# A nanobody interface on a Streptomyces acyl carrier protein

## The covered surface

The nanobody covered a mostly helical patch of a Streptomyces acyl carrier protein, where the N-terminal region met the end of a later helix. Leucines gave this surface a hydrophobic centre, bordered by glutamates and lysines. All structures and outcomes described here were computed predictions, and none was measured at the bench.

Target sequence: MEELRLLPEHERRELVETLVVEEFRSALFMTPQDEFPLDTGFLDMGLTSLRLSEVKLSLEKKLECEISTAALFGHPTAGQLIDHLCA

Starting nanobody sequence: QVQLQESGGGLVQAGGSLRLSCAASGRTDSIYTMGWFRQAPGKEREFVAAVLWDVDFTYYADSVKGRFTISRDNAKNTVFLQMNSLKPEDTAVYYCAGLTSVLLAHVPERYNYWGKGTQVTVSS

Predicted starting complex, target first:
């Protein structure tokens, strides 16, 4: 989280949004033509608890941050998670 | 256990073009960013460009924007640097590097793996 905060706000949001969306698209087996809904709950899109955990670990590794279980459950859509990671 | 090998360097006249390649082999599954750096004699290594492996996200040094393009071929674990409108100031040894994060891609001290370099010489 500390190093992510070193980016200007616009660049930080662009990077986090691009990365978060791609991780979830991949976990849901979405094609490039599928629009990704930022406001639909992860479980409502069919993401299992196991897959969600895998996405969490991947994001933590790439962004060099911790995403607590509480943060993930408190922000159950991609839009909410992006807002949280950028705050 | 990651090996990076650059190729494509050489001598070219000012205004010309070169395409550099960097092939990655070994345990590359933790590399999330690939970068190009360069070092002219007597100068510090400087950032040129970087690309994220999983998403279409690129970074360029101001000095090369509009002239250089970084790209990747994930099937071949290869990154390219297309260098157009070359200037004598672009003369340097060009290094490919791998980073195990997506943050601070312009900082050479962050990179975990380095190639041996390829010489690019731009004559006037």
């Amino acid at each position: 989280m500390e190093e992510l905060r070193l980016l200007p706000e616009h660049e930080r949001r662009e990077l986090v949004e691009t990365l978060v969306v791609e991780e979830f698209r991949s976990a849901l087996f979405m094609t490039p033509q599928d629009e990704f809904p930022l406001d639909t709950g992860f479980l409502d899109m069919g993401l299992t608890s196991l897959r969600l955990s895998e996405v969490k670990l991947s994001l933590e590794k790439k962004l060099e941050c911790e995403i607590s279980t509480a943060a993930l459950f408190g922000h159950p859509t991609a839009g909410q998670l992006i807002d949280h990671l950028c705050a | 256990q990651v090996q990076l090998q650059e190729s494509g360097g050489g001598l070219v006249q000012a205004g010309g073009s070169l395409r550099l390649s960097c092939a990655a082999s070994g345990r590359t599954d933790s590399i999330y960013t690939m970068g190009w750096f360069r070092q002219a004699p007597g100068k510090e290594r400087e950032f040129v460009a970087a690309v994220l492996w999983d998403v279409d996200f690129t970074y360029y040094a101001d000095s090369v924007k509009g002239r250089f393009t970084i790209s990747r071929d994930n099937a071949k674990n290869t990154v390219f640097l297309q260098m157009n409108s070359l200037k004598p100031e672009d003369t340097a040894v060009y290094y490919c590097a791998g980073l195990t994060s997506v943050l601070l891609a312009h900082v050479p001290e962050r990179y975990n793996y380095w190639g041996k370099g390829t010489q690019v010489t731009v004559s006037s």

Residues were numbered sequentially along each chain, without an antibody numbering scheme. Initially, the binder's Tyr32 in CDR1 lay against target Lys61 and Lys62, while its Val55 and Phe57 in CDR2 covered the helix bearing target Glu14, Leu15, Thr18 and Glu22. CDR3 bridged the target's N-terminus and its Lys62 to Glu64 stretch. Each design was made from, and compared with, the best one so far, called the current lead.

## CDR3 over the central leucines

The first design, p.Ser101Asn + p.Leu103Ala + p.Ala105Met, was predicted to bind more tightly and became the current lead. Asparagine kept serine's hydrogen bond to target Glu64 but lost that to the Lys62 backbone. Alanine still touched target Leu4 and Leu63, though no longer Glu3, and methionine reached target Leu15 from a previously unengaged position. Binder Tyr59 also gained target Leu7, Pro8 and Glu11, while binder Phe57 left target Thr18. No single replacement could be credited.

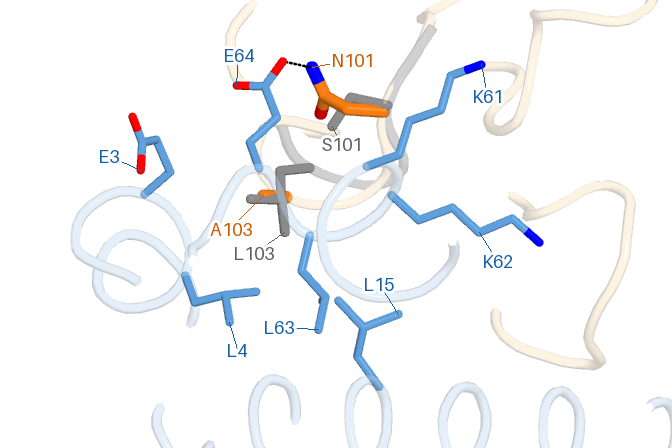
Replacements p.Leu103Ala + p.Ser101Asn near target Glu3, Leu4 and Lys62 to Glu64, with old side chains gray, new ones orange and target residues blue. These views use one predicted model apiece and draw its polar contacts as dashes; the text goes by what most predictions agree on, which may be fewer bonds.

With p.Val102Glu, predicted binding was much weaker. Valine had rested against target Leu15 and Lys62, its backbone hydrogen-bonded to that of Lys62, whereas the variant could not be placed reliably. Burying a carboxylate among leucines probably cost too much in lost hydration.

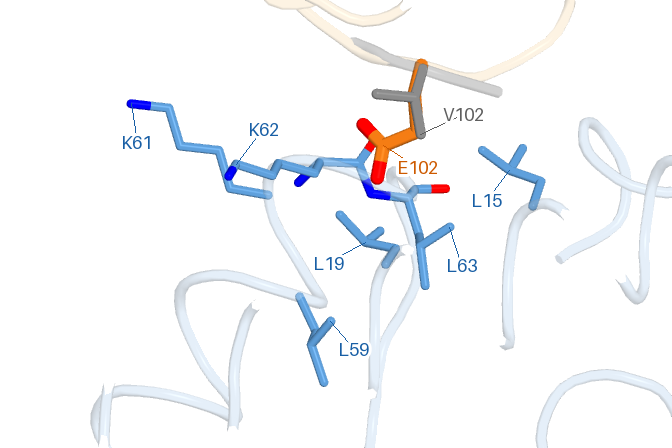
The p.Val102Glu variant laid onto the earlier design's pose, among target Leu15, Leu19, Lys62 and Leu63.

## The borders of the patch

The CDR1 replacement p.Tyr32Ser was predicted to weaken binding greatly. In the current lead, the tyrosine lay against target Lys62, but with serine no dependable binding arrangement emerged. An aromatic ring can cover the hydrocarbon stem of a lysine, and serine was presumably too short to do so.

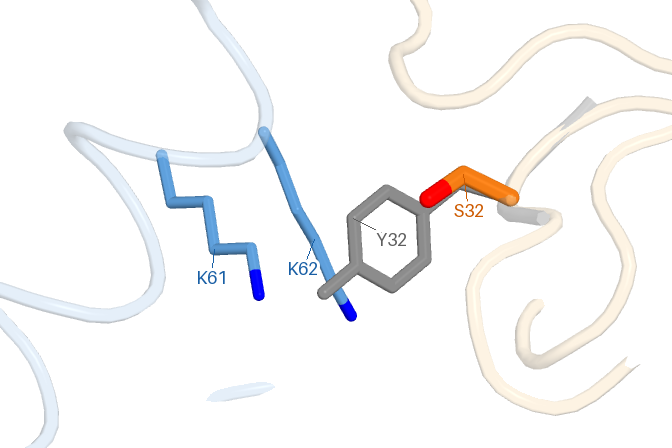
Replacement p.Tyr32Ser beside target Lys61 and Lys62.

A design carrying p.His106Trp in CDR3 was expected to bind far more weakly. Histidine had touched target Leu6 and Leu7 and hydrogen-bonded to the Leu6 backbone. The variant's position on the target was uncertain, so crowding by the larger indole ring remained only a plausible explanation.

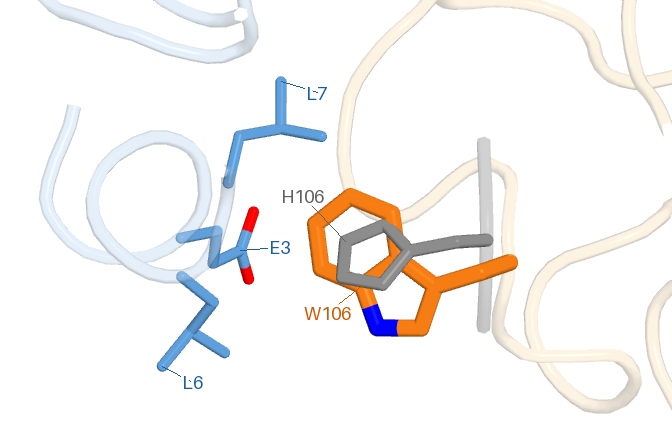
Replacement p.His106Trp with target Glu3, Leu6 and Leu7.

In CDR2, p.Val55Arg caused a large drop in predicted affinity. Valine had sat against target Thr18 and Glu22. Although arginine might in principle have paired with that glutamate, no convincing complex resulted, suggesting that a compact side chain suited this helix face better than a long, charged one.

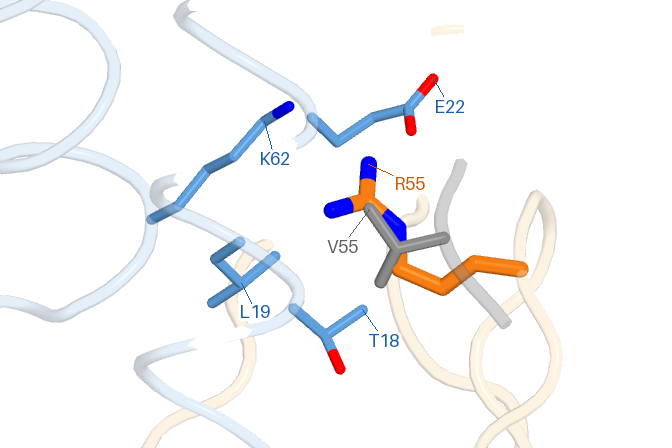
Replacement p.Val55Arg near target Thr18, Leu19, Glu22 and Lys62.

The p.Tyr32Asp design was predicted to bind much more weakly. It gave up the ring that had covered target Lys62 and had no well-defined binding mode. As with serine, lost packing was the likely cause, and a negative charge near the target's lysines apparently could not compensate.

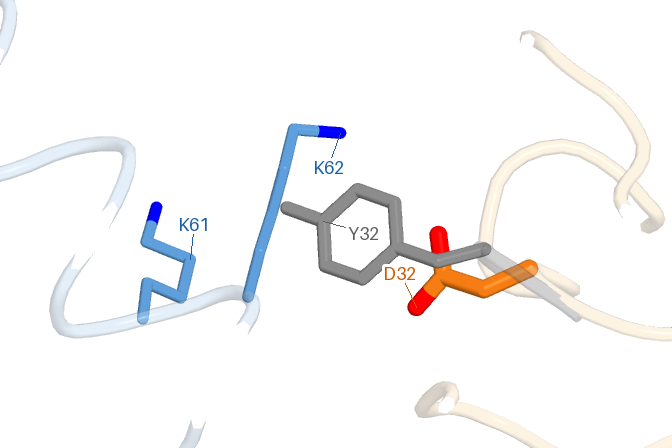
Target Lys61 and Lys62 alongside the binder replacement p.Tyr32Asp.

Introducing p.Asn101Trp into CDR3 made modelled binding far weaker. Asparagine had fitted against target Lys62 and Glu64, hydrogen-bonding to the latter, while the tryptophan variant found no credible placement. This charged border seemed to prefer a small polar residue, and the first design remained the current lead.

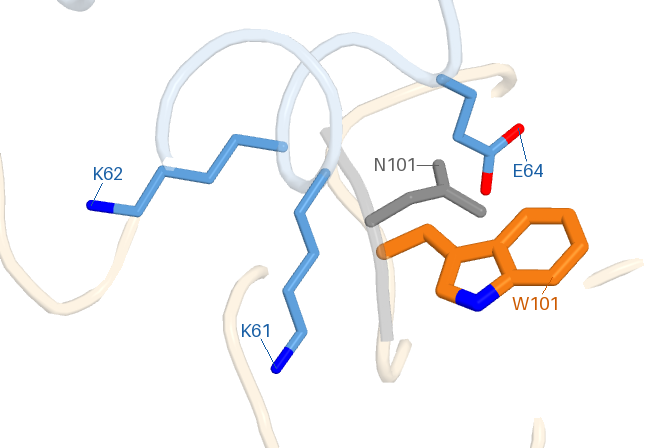
Replacement p.Asn101Trp next to target Lys61, Lys62 and Glu64.

## Around the target's N-terminal segment

With p.Leu104Ser in CDR3, the nanobody was predicted to bind much more tightly, and the replacement was carried forward. Serine touched target Glu3 as leucine had, and binder Val107 now reached that glutamate too. A small hydroxyl-bearing residue was plausibly a better neighbour for a carboxylate, although the modest change in contacts did not fully explain so large a gain.

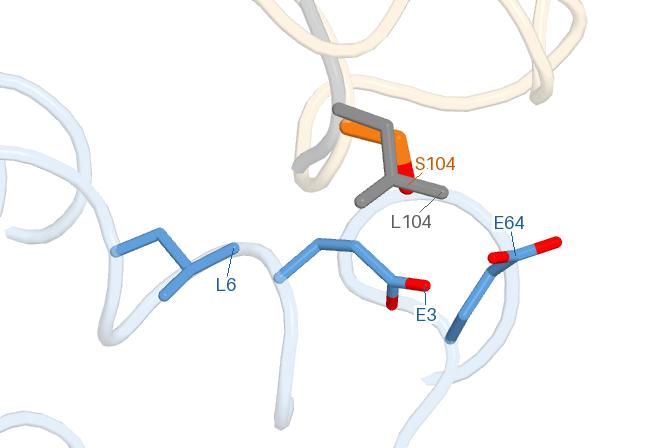
Replacement p.Leu104Ser with target Glu3, Leu6 and Glu64.

The combination p.Leu52Arg + p.His106Arg + p.Arg110Ser lowered predicted affinity sharply. In the current lead, the CDR2 leucine had grazed target Leu15, the histidine had contacted target Glu3, Leu6 and Leu7, and the CDR3 arginine had formed a salt bridge with target Glu3. The variant yielded no trustworthy complex. New charges near leucines or the missing salt bridge could each have been responsible.

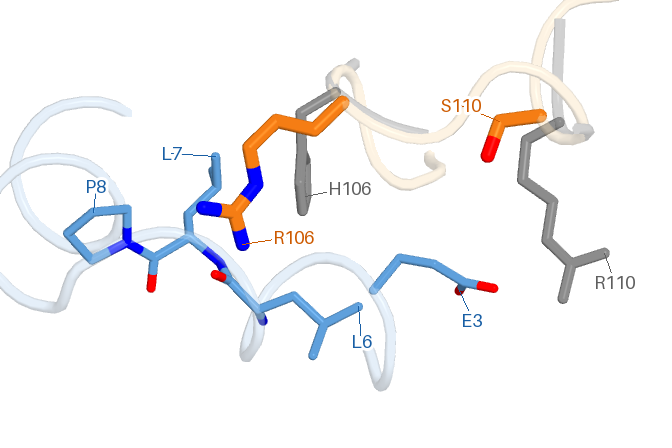
Replacements p.His106Arg + p.Arg110Ser laid onto the earlier design's pose, near target Glu3, Leu6, Leu7 and Pro8.

Made alone, p.His106Leu gave tighter predicted binding, and this design became the current lead. Leucine retained histidine's contacts with target Leu6 and Leu7 but left Glu3, which suggested a better match between aliphatic surfaces. Nearby, binder Ser104 exchanged simple contact with target Glu3 for a hydrogen bond, and binder Ala103 gained a backbone hydrogen bond with target Lys62. Binder Leu52 settled against target Leu15 as binder Met105 withdrew from it.

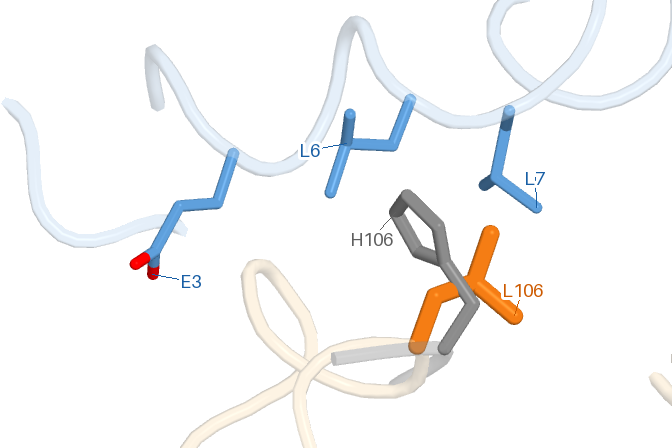
Replacement p.His106Leu beside target Glu3, Leu6 and Leu7.

Predicted binding was essentially unchanged by p.Tyr59Phe + p.Asn101Ser + p.Val107Leu, which was not retained. Phenylalanine covered target Leu7, Pro8 and Glu11 as tyrosine had, and serine preserved asparagine's contacts, including the hydrogen bond to target Glu64. Leucine added target Leu6 to the existing Glu3 contact. Gains elsewhere, such as a backbone hydrogen bond from binder Thr100 to target Lys61, may have offset hydrogen bonds lost at target Glu3 and Leu4.

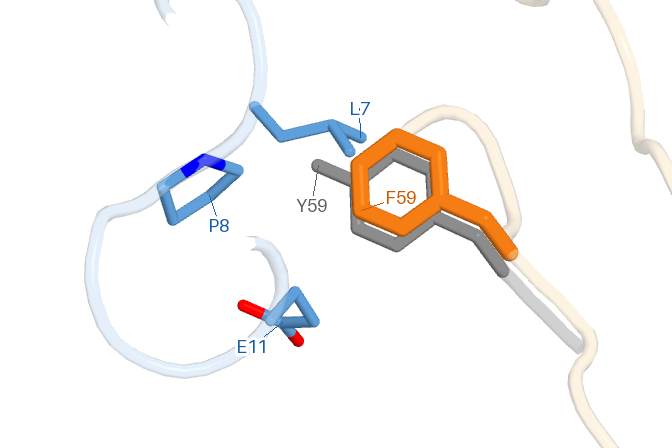
Replacement p.Tyr59Phe with target Leu7, Pro8 and Glu11.

The p.Val107His design was predicted to bind more weakly. Histidine touched target Glu3 just as valine had, but binder Ala103 lost its backbone hydrogen bond with target Leu4 while gaining contact with target Glu64. The ring may therefore have acted indirectly, by shifting the loop.

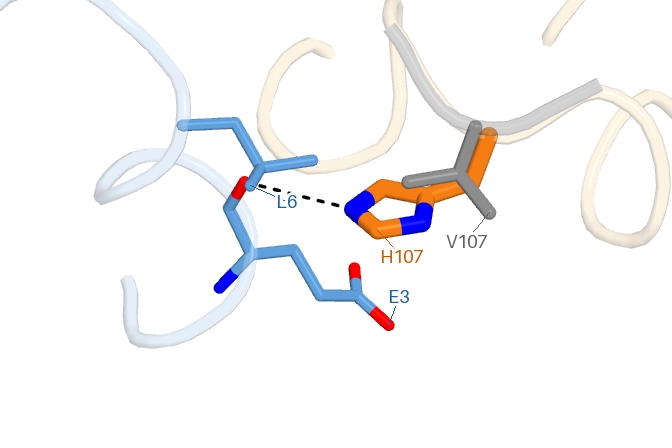
Replacement p.Val107His near target Glu3 and Leu6.

## The Leu15 helix face and the adjacent lysines

Together, the CDR2 replacements p.Val55Phe + p.Phe57Leu + p.Tyr59Phe weakened predicted binding. Binder position 55 added target Leu19 to its contacts, position 57 added target Thr18, and position 59 traded target Pro8 for Leu15. Binder Lys65 also formed a salt bridge with target Glu11, but the backbone bond between binder Ala103 and target Leu4 disappeared. Broader contact did not ensure a better fit, and the responsible replacement remained unidentified.

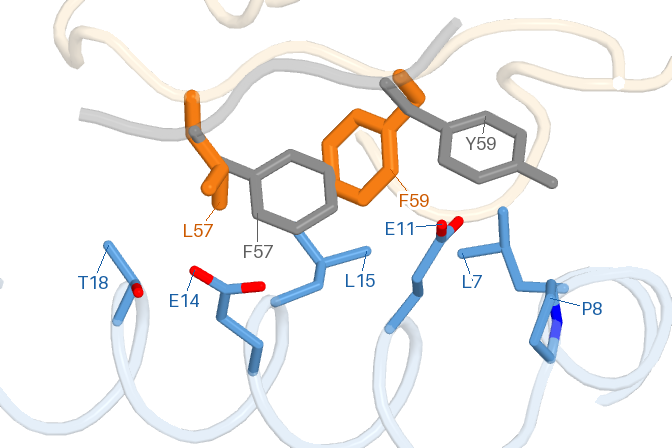
Replacements p.Tyr59Phe + p.Phe57Leu among target Leu7, Pro8, Glu11, Glu14, Leu15 and Thr18.

For p.Val102Trp, the prediction was of much weaker binding. Tryptophan kept valine's contacts with target Leu15 and Lys62, including the backbone hydrogen bond, and additionally reached target Leu19. These contacts did not explain the loss, though the ring may have been too bulky for so central a site.

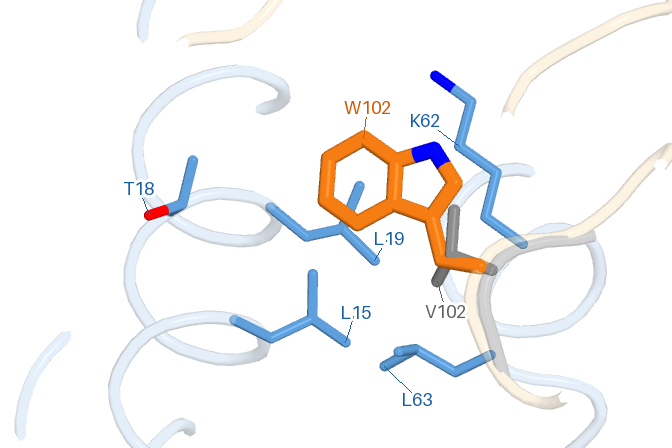
Replacement p.Val102Trp amid target Leu15, Thr18, Leu19, Lys62 and Leu63.

A design combining p.Tyr32Leu + p.Val102Ile + p.Leu106Ile was expected to bind more weakly. Binder Leu32 held target Lys62 but lost tyrosine's contact with Lys61, binder Ile102 added target Leu19, and binder Ile106 stayed against target Leu6 and Leu7. The binder's Leu52 and Asn101 lost contact with target Leu15 and Lys62, respectively. Poorer coverage of the lysines was one possible cause.

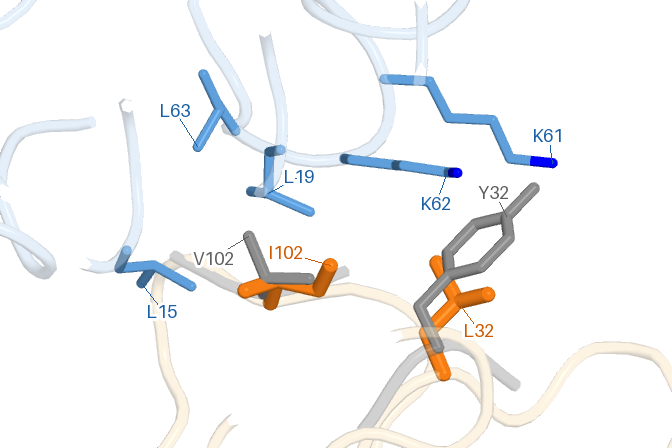
Replacements p.Val102Ile + p.Tyr32Leu with target Leu15, Leu19 and Lys61 to Leu63.

Modelled affinity fell steeply with p.Tyr32Phe + p.Leu52Tyr + p.Phe57Asn. Binder Phe32 still covered target Lys61 and Lys62. Binder Tyr52 left target Leu15 for Leu19 and Lys62, hydrogen-bonding to the lysine, while binder Asn57 only skimmed target Leu15 and Thr18, where phenylalanine had rested on Glu14 and Leu15. Reduced hydrophobic cover of target Leu15 was a reasonable inference, although the replacements were not separated.

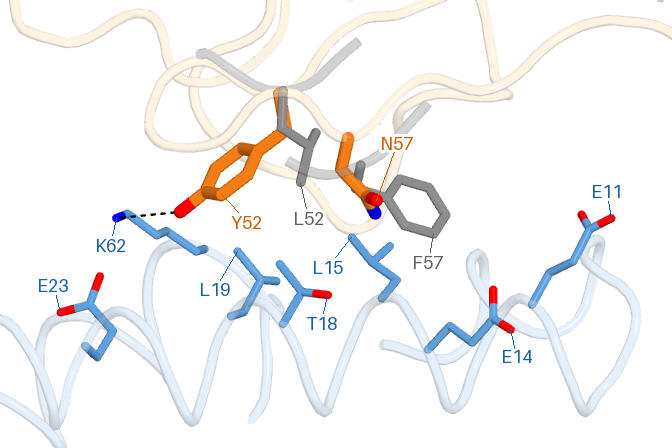
Replacements p.Leu52Tyr + p.Phe57Asn near target Glu14, Leu15, Thr18, Leu19 and Lys62.

## The interface as a whole

The best design overall carried p.Ser101Asn + p.Leu103Ala + p.Leu104Ser + p.Ala105Met + p.His106Leu, all in CDR3. It was predicted to bind much more tightly than the starting nanobody, through a confidently modelled interface.

Final nanobody sequence: QVQLQESGGGLVQAGGSLRLSCAASGRTDSIYTMGWFRQAPGKEREFVAAVLWDVDFTYYADSVKGRFTISRDNAKNTVFLQMNSLKPEDTAVYYCAGLTNVASMLVPERYNYWGKGTQVTVSS

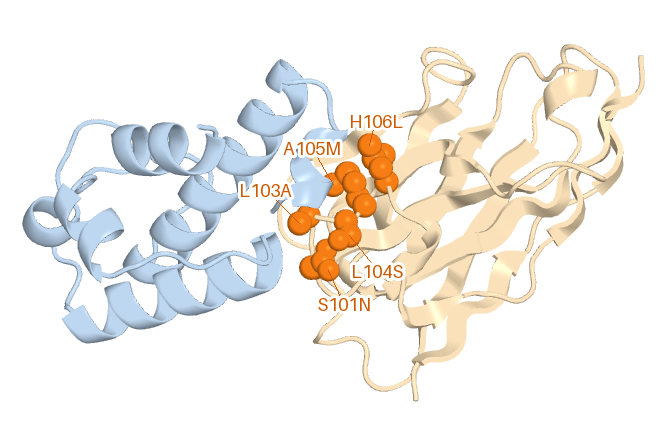
The whole final complex, with the target pale blue, the binder pale orange and side chains differing from the start as orange spheres.

The predictions favoured compact residues at the centre, where binder Val102 covered target Leu15 and, with binder Ala103, paired backbones with the target at Lys62 and Leu4. Around them they favoured hydrophobic cover: binder Leu52 and Phe57 on target Leu15, binder Val55 on target Thr18, and binder Tyr59, Met105 and Leu106 over target Leu6 to Pro8. At the charged borders they favoured an aromatic ring at binder position 32 against the lysines, and small polar residues at binder positions 101 and 104 for target Glu64 and Glu3. Binder Arg110 formed salt bridges with those glutamates, although its contribution was never isolated.

The predictions argued against charge at binder positions 55 and 102, short polar residues at 32, histidine at 107, and tryptophan at 101, 102 or 106. The clearest individual gains came from placing serine beside a target glutamate and leucine against target leucines.